Target, a bacterial class I SAM-dependent methyltransferase: MSNYYETRYTPDPGRTKVWCAIVDYISKKYLKEPNTALDLGCGYGDFINNLKCPNKFAVDLNPDAANYLAPGIKFINSTADKLEAVESGSLDLIFSSNLLEHLDDNELERAAKEFHRVLKVGGLMITMQPNYYYAYREYFDDYTHKKVFSHQSLQDFFSANGFKTN

Starting binder, a 66-residue minibinder: DDDDDLDIDDVEDLDDATVNRLVERLLEAMRSDDAGGSGRRRLRKFRNSPDPEIRLLARLFELVSQ

A model of the two together, with the target as the first chain:
Amino acid sequence: MSNYYETRYTPDPGRTKVWCAIVDYISKKYLKEPNTALDLGCGYGDFINNLKCPNKFAVDLNPDAANYLAPGIKFINSTADKLEAVESGSLDLIFSSNLLEHLDDNELERAAKEFHRVLKVGGLMITMQPNYYYAYREYFDDYTHKKVFSHQSLQDFFSANGFKTN
Amino acid sequence: DDDDDLDIDDVEDLDDATVNRLVERLLEAMRSDDAGGSGRRRLRKFRNSPDPEIRLLARLFELVSQ
């Protein structure tokens, strides 16, 4: 089950160093000792493995992602809109990288309701997305991208669903 | 030419302060496009920049987008 990732992926030490710096930046700027955090679309665990947080969840559609997670991280093999394993009002942070642009409008709406449900009041949703202006026309032919987001359209979407941007 | 022309392969050899500074530049560039300012630059355009730090930033953004 896990051998596909083991034979093809060995973490680049430079990649790890970059992700540690990203986590440190986000932690210093936005977080004060978070108690519970979730990495949505966790992939190789680049973010969640390096976050200092006592209670960590990782969500991915690919069950093989569990093989890359540090010990103690609770893996959920699920979609972004189905977080029933996470208690309401329990999370300080949801982090997502390169995920939301793959959701259709209905999936994204359901996911935003789950984000609002599981986040504490004042909890944060942080997303990292490609810059959309130069990629906009190229993505129309990409079958894996269901919606092209600009930075402004993500802010509008989250604002309409009860979030504030920071 | 190696110290002035930073490569992705050299990132593991950089001290933490330098990596943190480069990552801060990357993340601020990714956030600044809604002000209509200079932070709207695309990684593909940056890969051929004559500035080695700009080339490294392009490679870092590519890395985190994978």
């Amino acid at each position: 089950m896990s051998n596909y990732y083991e034979t093809r992926y060995t973490p680049d030490p430079g990649r790890t160093k970059v992700w540690c710096a990203i986590v440190d930046y986000i932690s210093k700027k936005y977080l004060k000792e978070p108690n519970t955090a979730l990495d949505l679309g966790c992939g190789y665990g680049d973010f969640i493995n390096n976050l200092k947080c006592p209670n960590k969840f990782a969500v991915d559609l690919n069950p093989d992602a569990a093989n890359y997670l540090a010990p103690g991280i609770k893996f959920i093999n699920s979609t972004a809109d189905k977080l029933e394993a996470v208690e309401s009002g329990s999370l300080d942070l949801i982090f997502s990288s390169n995920l939301l642009e793959h959701l259709d409008d209905n999936e994204l709406e359901r996911a935003a309701k789950e984000f609002h449900r599981v986040l504490k009041v004042g909890g944060l949703m942080i997303t990292m997305q490609p810059n959309y202006y130069y990629a906009y026309r190229e993505y129309f032919d990409d079958y894996t991208h269901k919606k092209v987001f600009s930075h402004q359209s993500l802010q509008d979407f989250f604002s309409a669903n009860g979030f504030k941007t920071n | 030419d190696d110290d002035d022309d930073l490569d992705i392969d050299d990132v593991e050899d950089l001290d933490d302060a330098t990596v943190n500074r480069l990552v801060e530049r990357l993340l601020e560039a990714m956030r600044s496009d809604d002000a209509g300012g200079s932070g709207r630059r695309r990684l593909r355009k940056f890969r051929n920049s004559p500035d080695p730090e700009i080339r490294l930033l392009a490679r870092l953004f590519e890395l985190v987008s994978q």

The site on the target includes a helical stretch from Pro13 to Tyr30, the loop residue Asn98, and a strand-and-loop patch from Met128 to Tyr134. The binder meets it mainly with its second and fourth helices and an early loop. All structures and binding changes here are computed predictions, not experimental observations.

## Mutant 1: Val23Leu and Leu27Asn

In the starting design, our first lead, Val23 rests against target Ala21 and Ile22, and Leu27 against target Ile22 and Tyr25. Predicted binding is far weaker. The model finds no reliable placement for the mutant. Extra bulk at 23 or a polar amide at 27 could each disturb this hydrophobic patch.

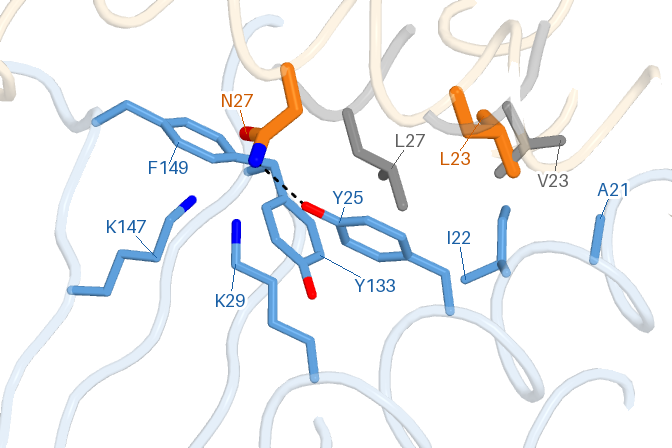
Val23Leu and Leu27Asn near target Ala21, Ile22 and Tyr25, with old side chains gray, new ones orange and target residues blue. Each close-up shows one of several predicted models, with close polar atoms joined by dashes; the discussion ignores those that don't recur across predictions.

## Mutant 2: Ala29Ile

Binder Ala29, in the second helix, has no consistent contact with the target. The mutant ranks about the same, and the lead is unchanged. Isoleucine makes no lasting contact either, which probably explains the indifference.

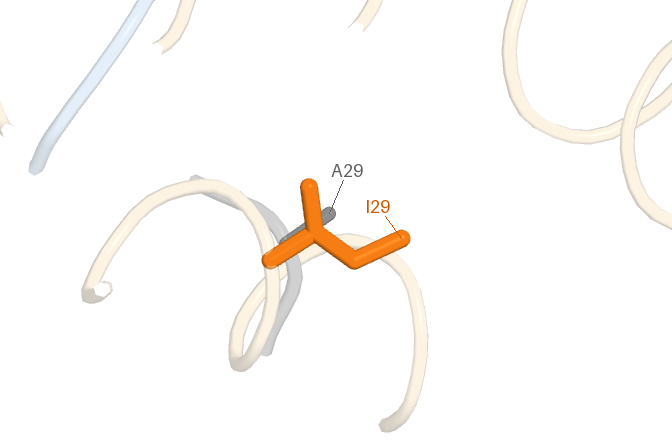
Ala29Ile, with no target residue close enough to draw.

## Mutant 3: Val19Ala

Val19, in the same helix, leans on target Lys17. The mutant is a poorer predicted binder. Its position on the target becomes uncertain, suggesting that valine's extra carbons help seat the helix against the lysine.

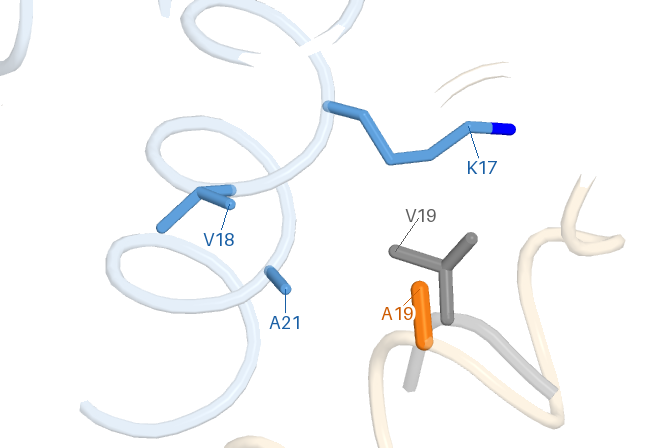
Val19Ala beside target Lys17, Val18 and Ala21.

## Mutant 4: Ile54Lys

Ile54, in the binder's fourth helix, makes no regular target contact. Predicted binding is stronger, and this becomes the current lead. Lys54 also stays clear of the target, but the binder shifts and its Arg31 gains a hydrogen bond to target Tyr30. The benefit appears indirect.

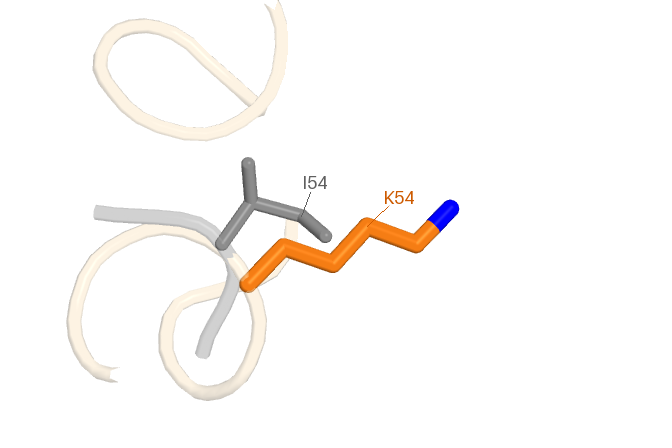
Ile54Lys, with no target residue within drawing range.

## Mutant 5: Ala35Ile and Leu60Tyr

Ala35, in a loop, grazes target Tyr134, while Leu60, in the fourth helix, only brushes target Val18. This pair ranks far worse than the current lead. Ile35 has no stable contact, Tyr60 lies against target Gly14, and the binder moves. Despite some new packing, binder Met30, Leu63 and Val64 lose contacts. The bulky ring may force the move, though neither substitution is tested alone.

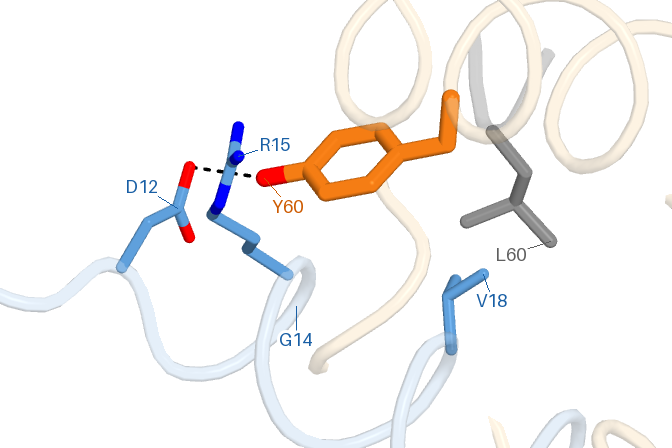
Leu60Tyr near target Gly14, Arg15 and Val18.

## Mutant 6: Glu12Val and Leu14Asp

In the early loop, Glu12 sits against target Pro13, and both Glu12 and Leu14 form backbone hydrogen bonds with target Lys17. The result is a far poorer predicted binder. Those bonds survive and Val12 also reaches target Gly14, but binder Val11 loses its contact there. Such modest changes hardly explain the drop; perhaps an aspartate at 14 destabilizes an already acidic loop.

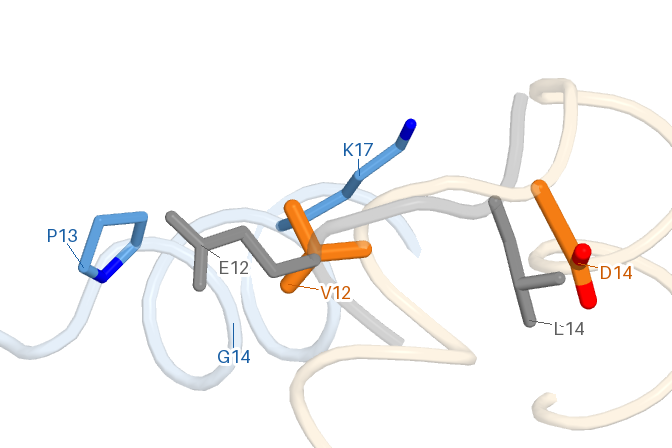
Glu12Val and Leu14Asp beside target Pro13, Gly14 and Lys17.

## Mutant 7: Arg31Ile and Asp33Thr

Arg31 hydrogen-bonds to target Tyr30 and the backbone of target Asn166, and lies against target Tyr133, although the like-charged target Lys29 is close. Asp33 skims target Asn131 and Tyr134. Predicted binding weakens. The binder shifts, Ile31 only grazes target Tyr30, and Thr33 has no persistent contact. Arginine's reach and hydrogen bonds may be worth more than the repulsion costs.

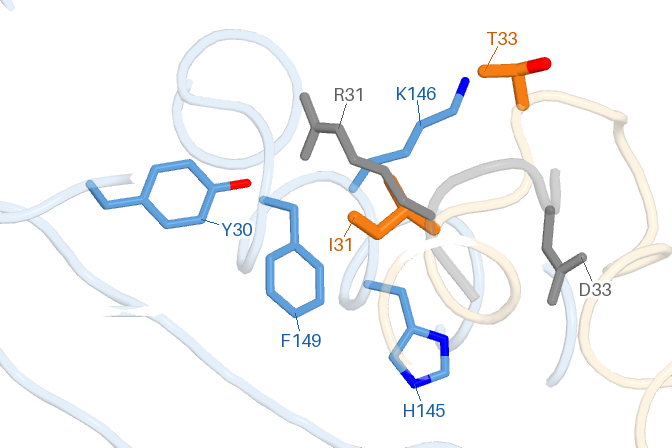
Arg31Ile and Asp33Thr, with the old binder overlaid on the new pose and target Tyr30, His145, Lys146 and Phe149 drawn.

## Mutant 8: Ala29Ile and Arg40Ala

Ala29 still has no regular partner, while Arg40, in the third helix, touches and hydrogen-bonds to target Asn131. The mutant ranks better, and both substitutions carry forward. Ile29 remains out of contact, Ala40 rests on the same asparagine without the hydrogen bond, and binder Leu60 settles against target Val18. Since Ala29Ile alone was neutral in an earlier background, Arg40Ala is the likelier cause, perhaps because a small side chain fits more easily.

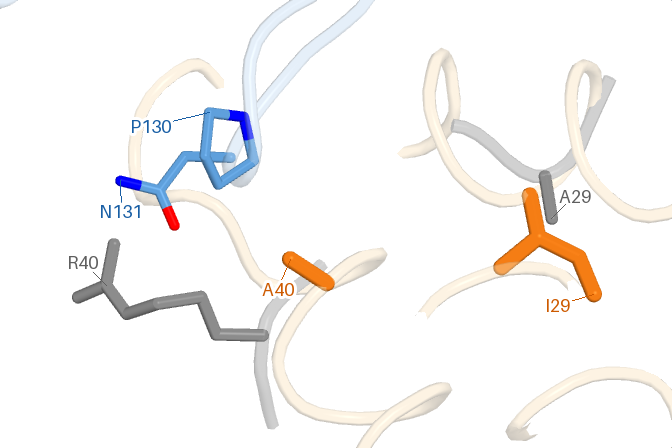
Arg40Ala and Ala29Ile, with target Pro130 and Asn131.

## Mutant 9: Leu14Phe and Gln66Arg

Leu14 bonds through its backbone to target Lys17, and the terminal Gln66 hydrogen-bonds to target Arg15. Compared with the current lead, predicted binding is weaker. Phe14 keeps the backbone bond, but Arg66 merely brushes target Arg15 and Asn98. Binder Asp16 gains a salt bridge to target Lys17, while binder Met30 and Val64 lose packing. Putting one arginine near another is a plausible cost.

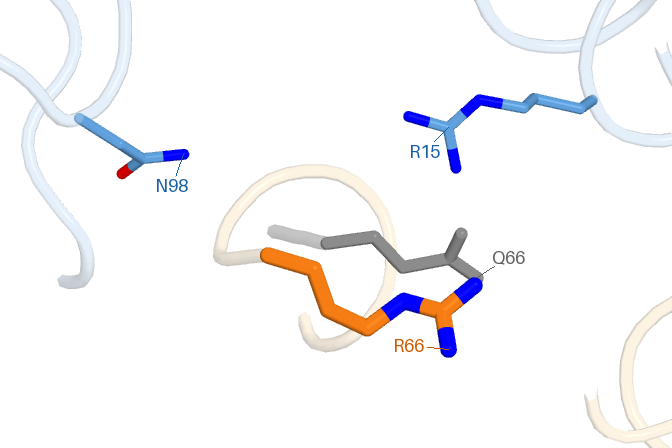
Gln66Arg near target Arg15 and Asn98.

## Mutant 10: Met30Tyr

Binder Met30 nestles against target Tyr133. With tyrosine here, the design ranks worse. The new residue hydrogen-bonds to the backbone of target Gln129 and touches target Pro130, but binder Leu27 loses target Tyr133 and binder Val64 loses target Met128. A rigid ring probably fits less well than flexible methionine.

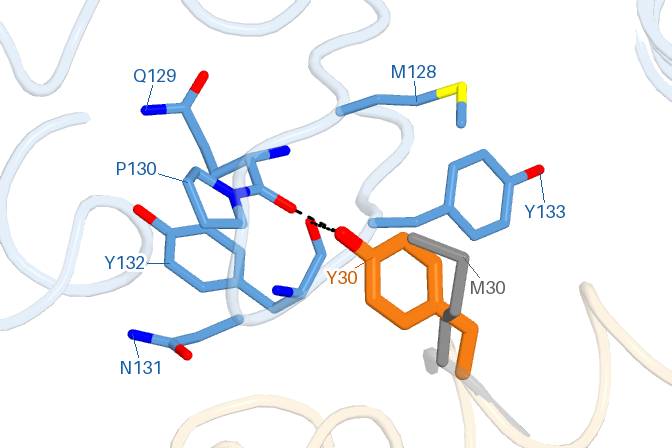
Met30Tyr beside target Gln129, Pro130 and Tyr133.

## Mutant 11: Leu27Phe

In the current lead, Leu27 contacts target Tyr25 and Tyr133. Phenylalanine makes a poorer predicted binder. It touches target Ile22, Tyr25 and Met128 but gives up Tyr133. Both side chains are hydrophobic, so shape seems to matter here.

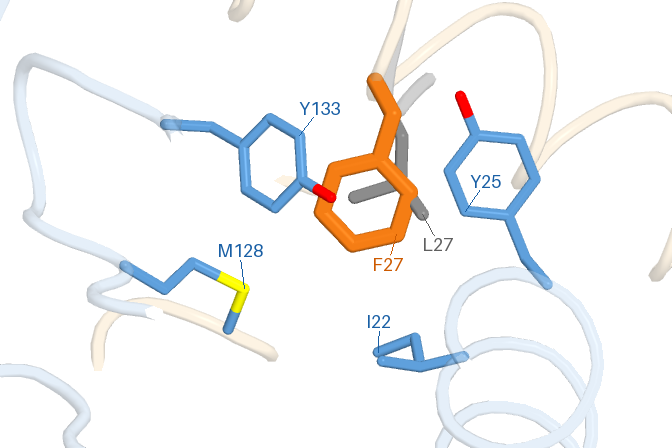
Leu27Phe among target Ile22, Tyr25, Met128 and Tyr133.

## Mutant 12: Asp13Asn and Ser65Trp

Asp13, in the early loop, lightly touches target Lys17, and Ser65, ending the fourth helix, skims target Asn98 and Pro130. Predicted binding is essentially unchanged, so the current lead stays. Asn13 has no stable contact, while Trp65 lies across target Met128 and Pro130. Binder Val23 and Leu27 gain packing, but Leu27 loses target Tyr133 and Val64 loses target Met128. Gains and losses may cancel.

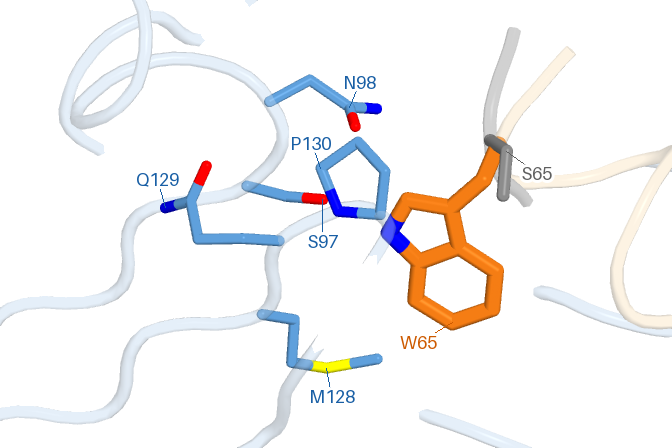
Ser65Trp near target Asn98, Met128 and Pro130.

## Mutant 13: Val11Ala and Gln66Arg

Val11 covers target Gly14, and Gln66 hydrogen-bonds to target Arg15. The combination ranks worse. Ala11 still touches the glycine, Arg66 only grazes target Asn98, and the salt bridge from binder Asp16 to target Lys17 appears again. Both mutants with Arg66 lose the bond to target Arg15, which casts suspicion on this substitution without isolating it.

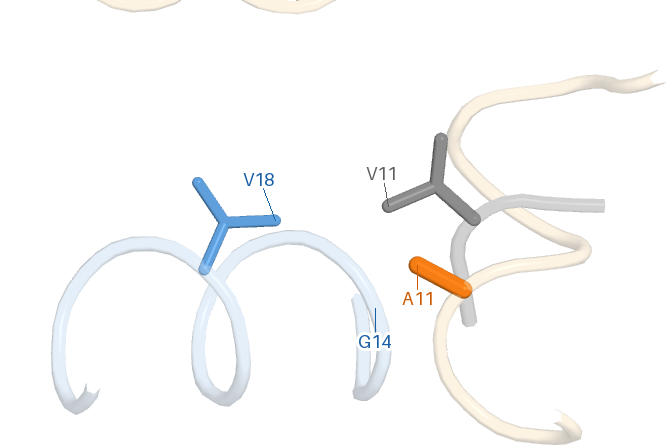
Val11Ala beside target Gly14 and Val18.

## Mutant 14: Glu24Asp and Leu27Phe

Glu24 lies along target Tyr25, and Leu27 touches both that ring and target Tyr133. Predicted binding comes out weaker. Asp24 keeps its contact, and Phe27 again trades target Tyr133 for Ile22 and Met128. The binder shifts, its Met30 and Arg31 also leave target Tyr133, and Arg31 loses its bond to target Asn166. Leu27Phe is unfavorable alone, so the aspartate need not be at fault.

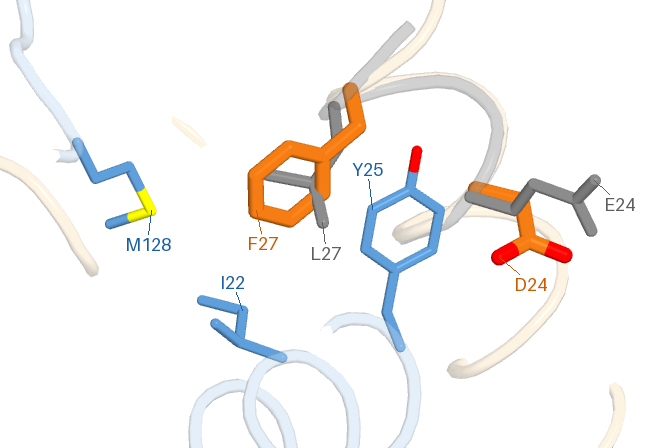
Glu24Asp and Leu27Phe near target Ile22, Tyr25 and Met128, with the old binder overlaid on the new pose.

## Mutant 15: Glu12Leu and Arg31Tyr

Glu12 touches target Pro13 and bonds through its backbone to target Lys17. Arg31, still near target Lys29, contacts target Tyr133 and the backbone of target Asn166. This mutant is a poorer predicted binder. Leu12 lies against target Pro13 and Gly14, but the bond to Lys17 passes to binder Val11, and Tyr31 finds no lasting partner. Either the rearranged loop or the missing arginine could be responsible.

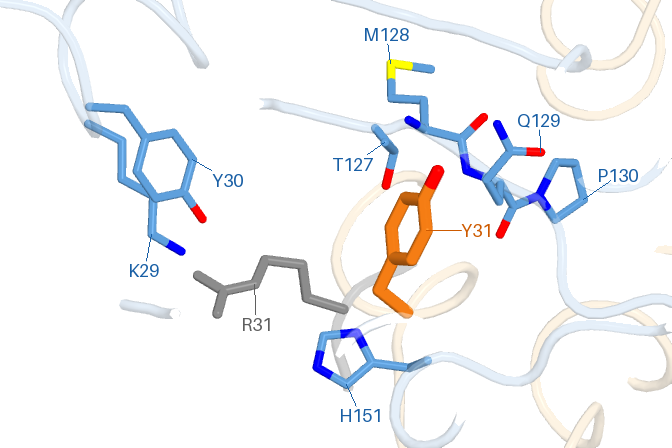
Arg31Tyr near target Lys29, Tyr30 and His151.

## Mutant 16: Asp15Pro and Gly39Ala

Asp15, just before the second helix, brushes target Lys17, and Gly39, in the third helix, has no consistent contact. The mutant ranks better and takes the lead. Pro15 and Ala39 touch target Lys17 and Asn131, respectively, only lightly. Binder Asp16 gains its salt bridge to target Lys17, while binder Met30 and Val64 lose some packing. That bridge also occurs in poorer mutants, so contacts alone do not explain the gain. Proline may stiffen the loop, and alanine may stabilize the helix.

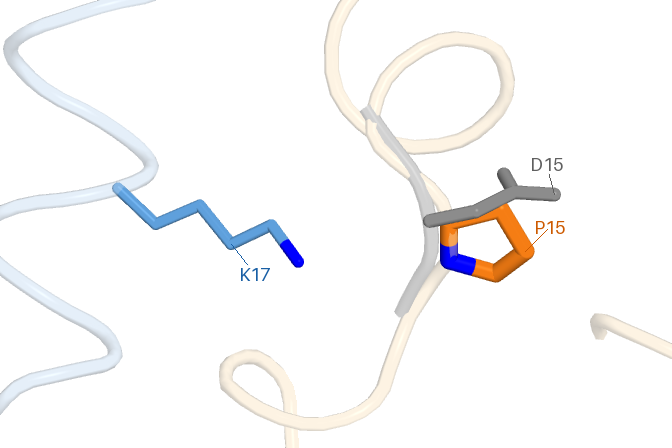
Asp15Pro beside target Lys17.

## What the target wants

The best design carries Asp15Pro, Ala29Ile, Gly39Ala, Arg40Ala and Ile54Lys. It ranks far better than the start, and its interface is predicted with confidence.

Final sequence: DDDDDLDIDDVEDLPDATVNRLVERLLEIMRSDDAGGSAARRLRKFRNSPDPEKRLLARLFELVSQ

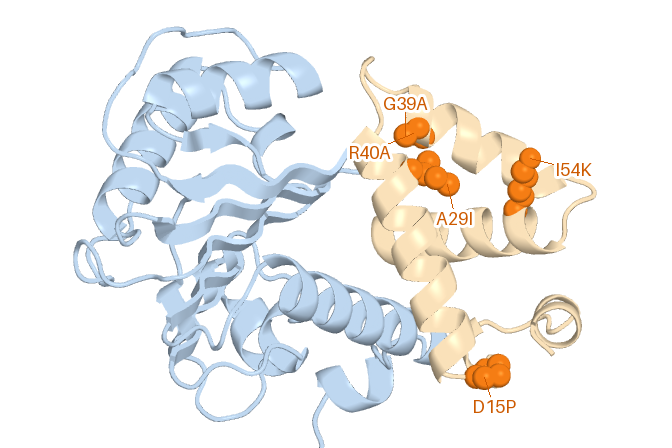
The final complex, with the target pale blue, the binder pale orange and the substituted side chains as orange spheres.

The predictions favor keeping the aliphatic binder residues that line the target helix: Val19 on Lys17, Val23 on Ala21 and Ile22, Leu27 on Ile22 and Tyr25, and Leu60, Leu63 and Val64 along the stretch from Gly14 to Ile22. Flexible binder Met30 and long, polar Arg31 suit the region around target Tyr132 and Tyr133. The binder's early loop holds target Lys17 through the backbone at 12 and 14, helped by acidic Asp16, while binder Gln66 offers a neutral partner for target Arg15.

The favored substitutions lie at the edge of the interface or away from it: lysine at binder position 54, alanine at 40, and proline at 15 together with alanine at 39. The predictions argue against shrinking binder Val19 or placing aromatic rings at 27 or 30. More tentatively, because the evidence comes from paired substitutions, they disfavor tyrosine at 60, arginine at 66, and replacing binder Glu12, Leu14 or Arg31.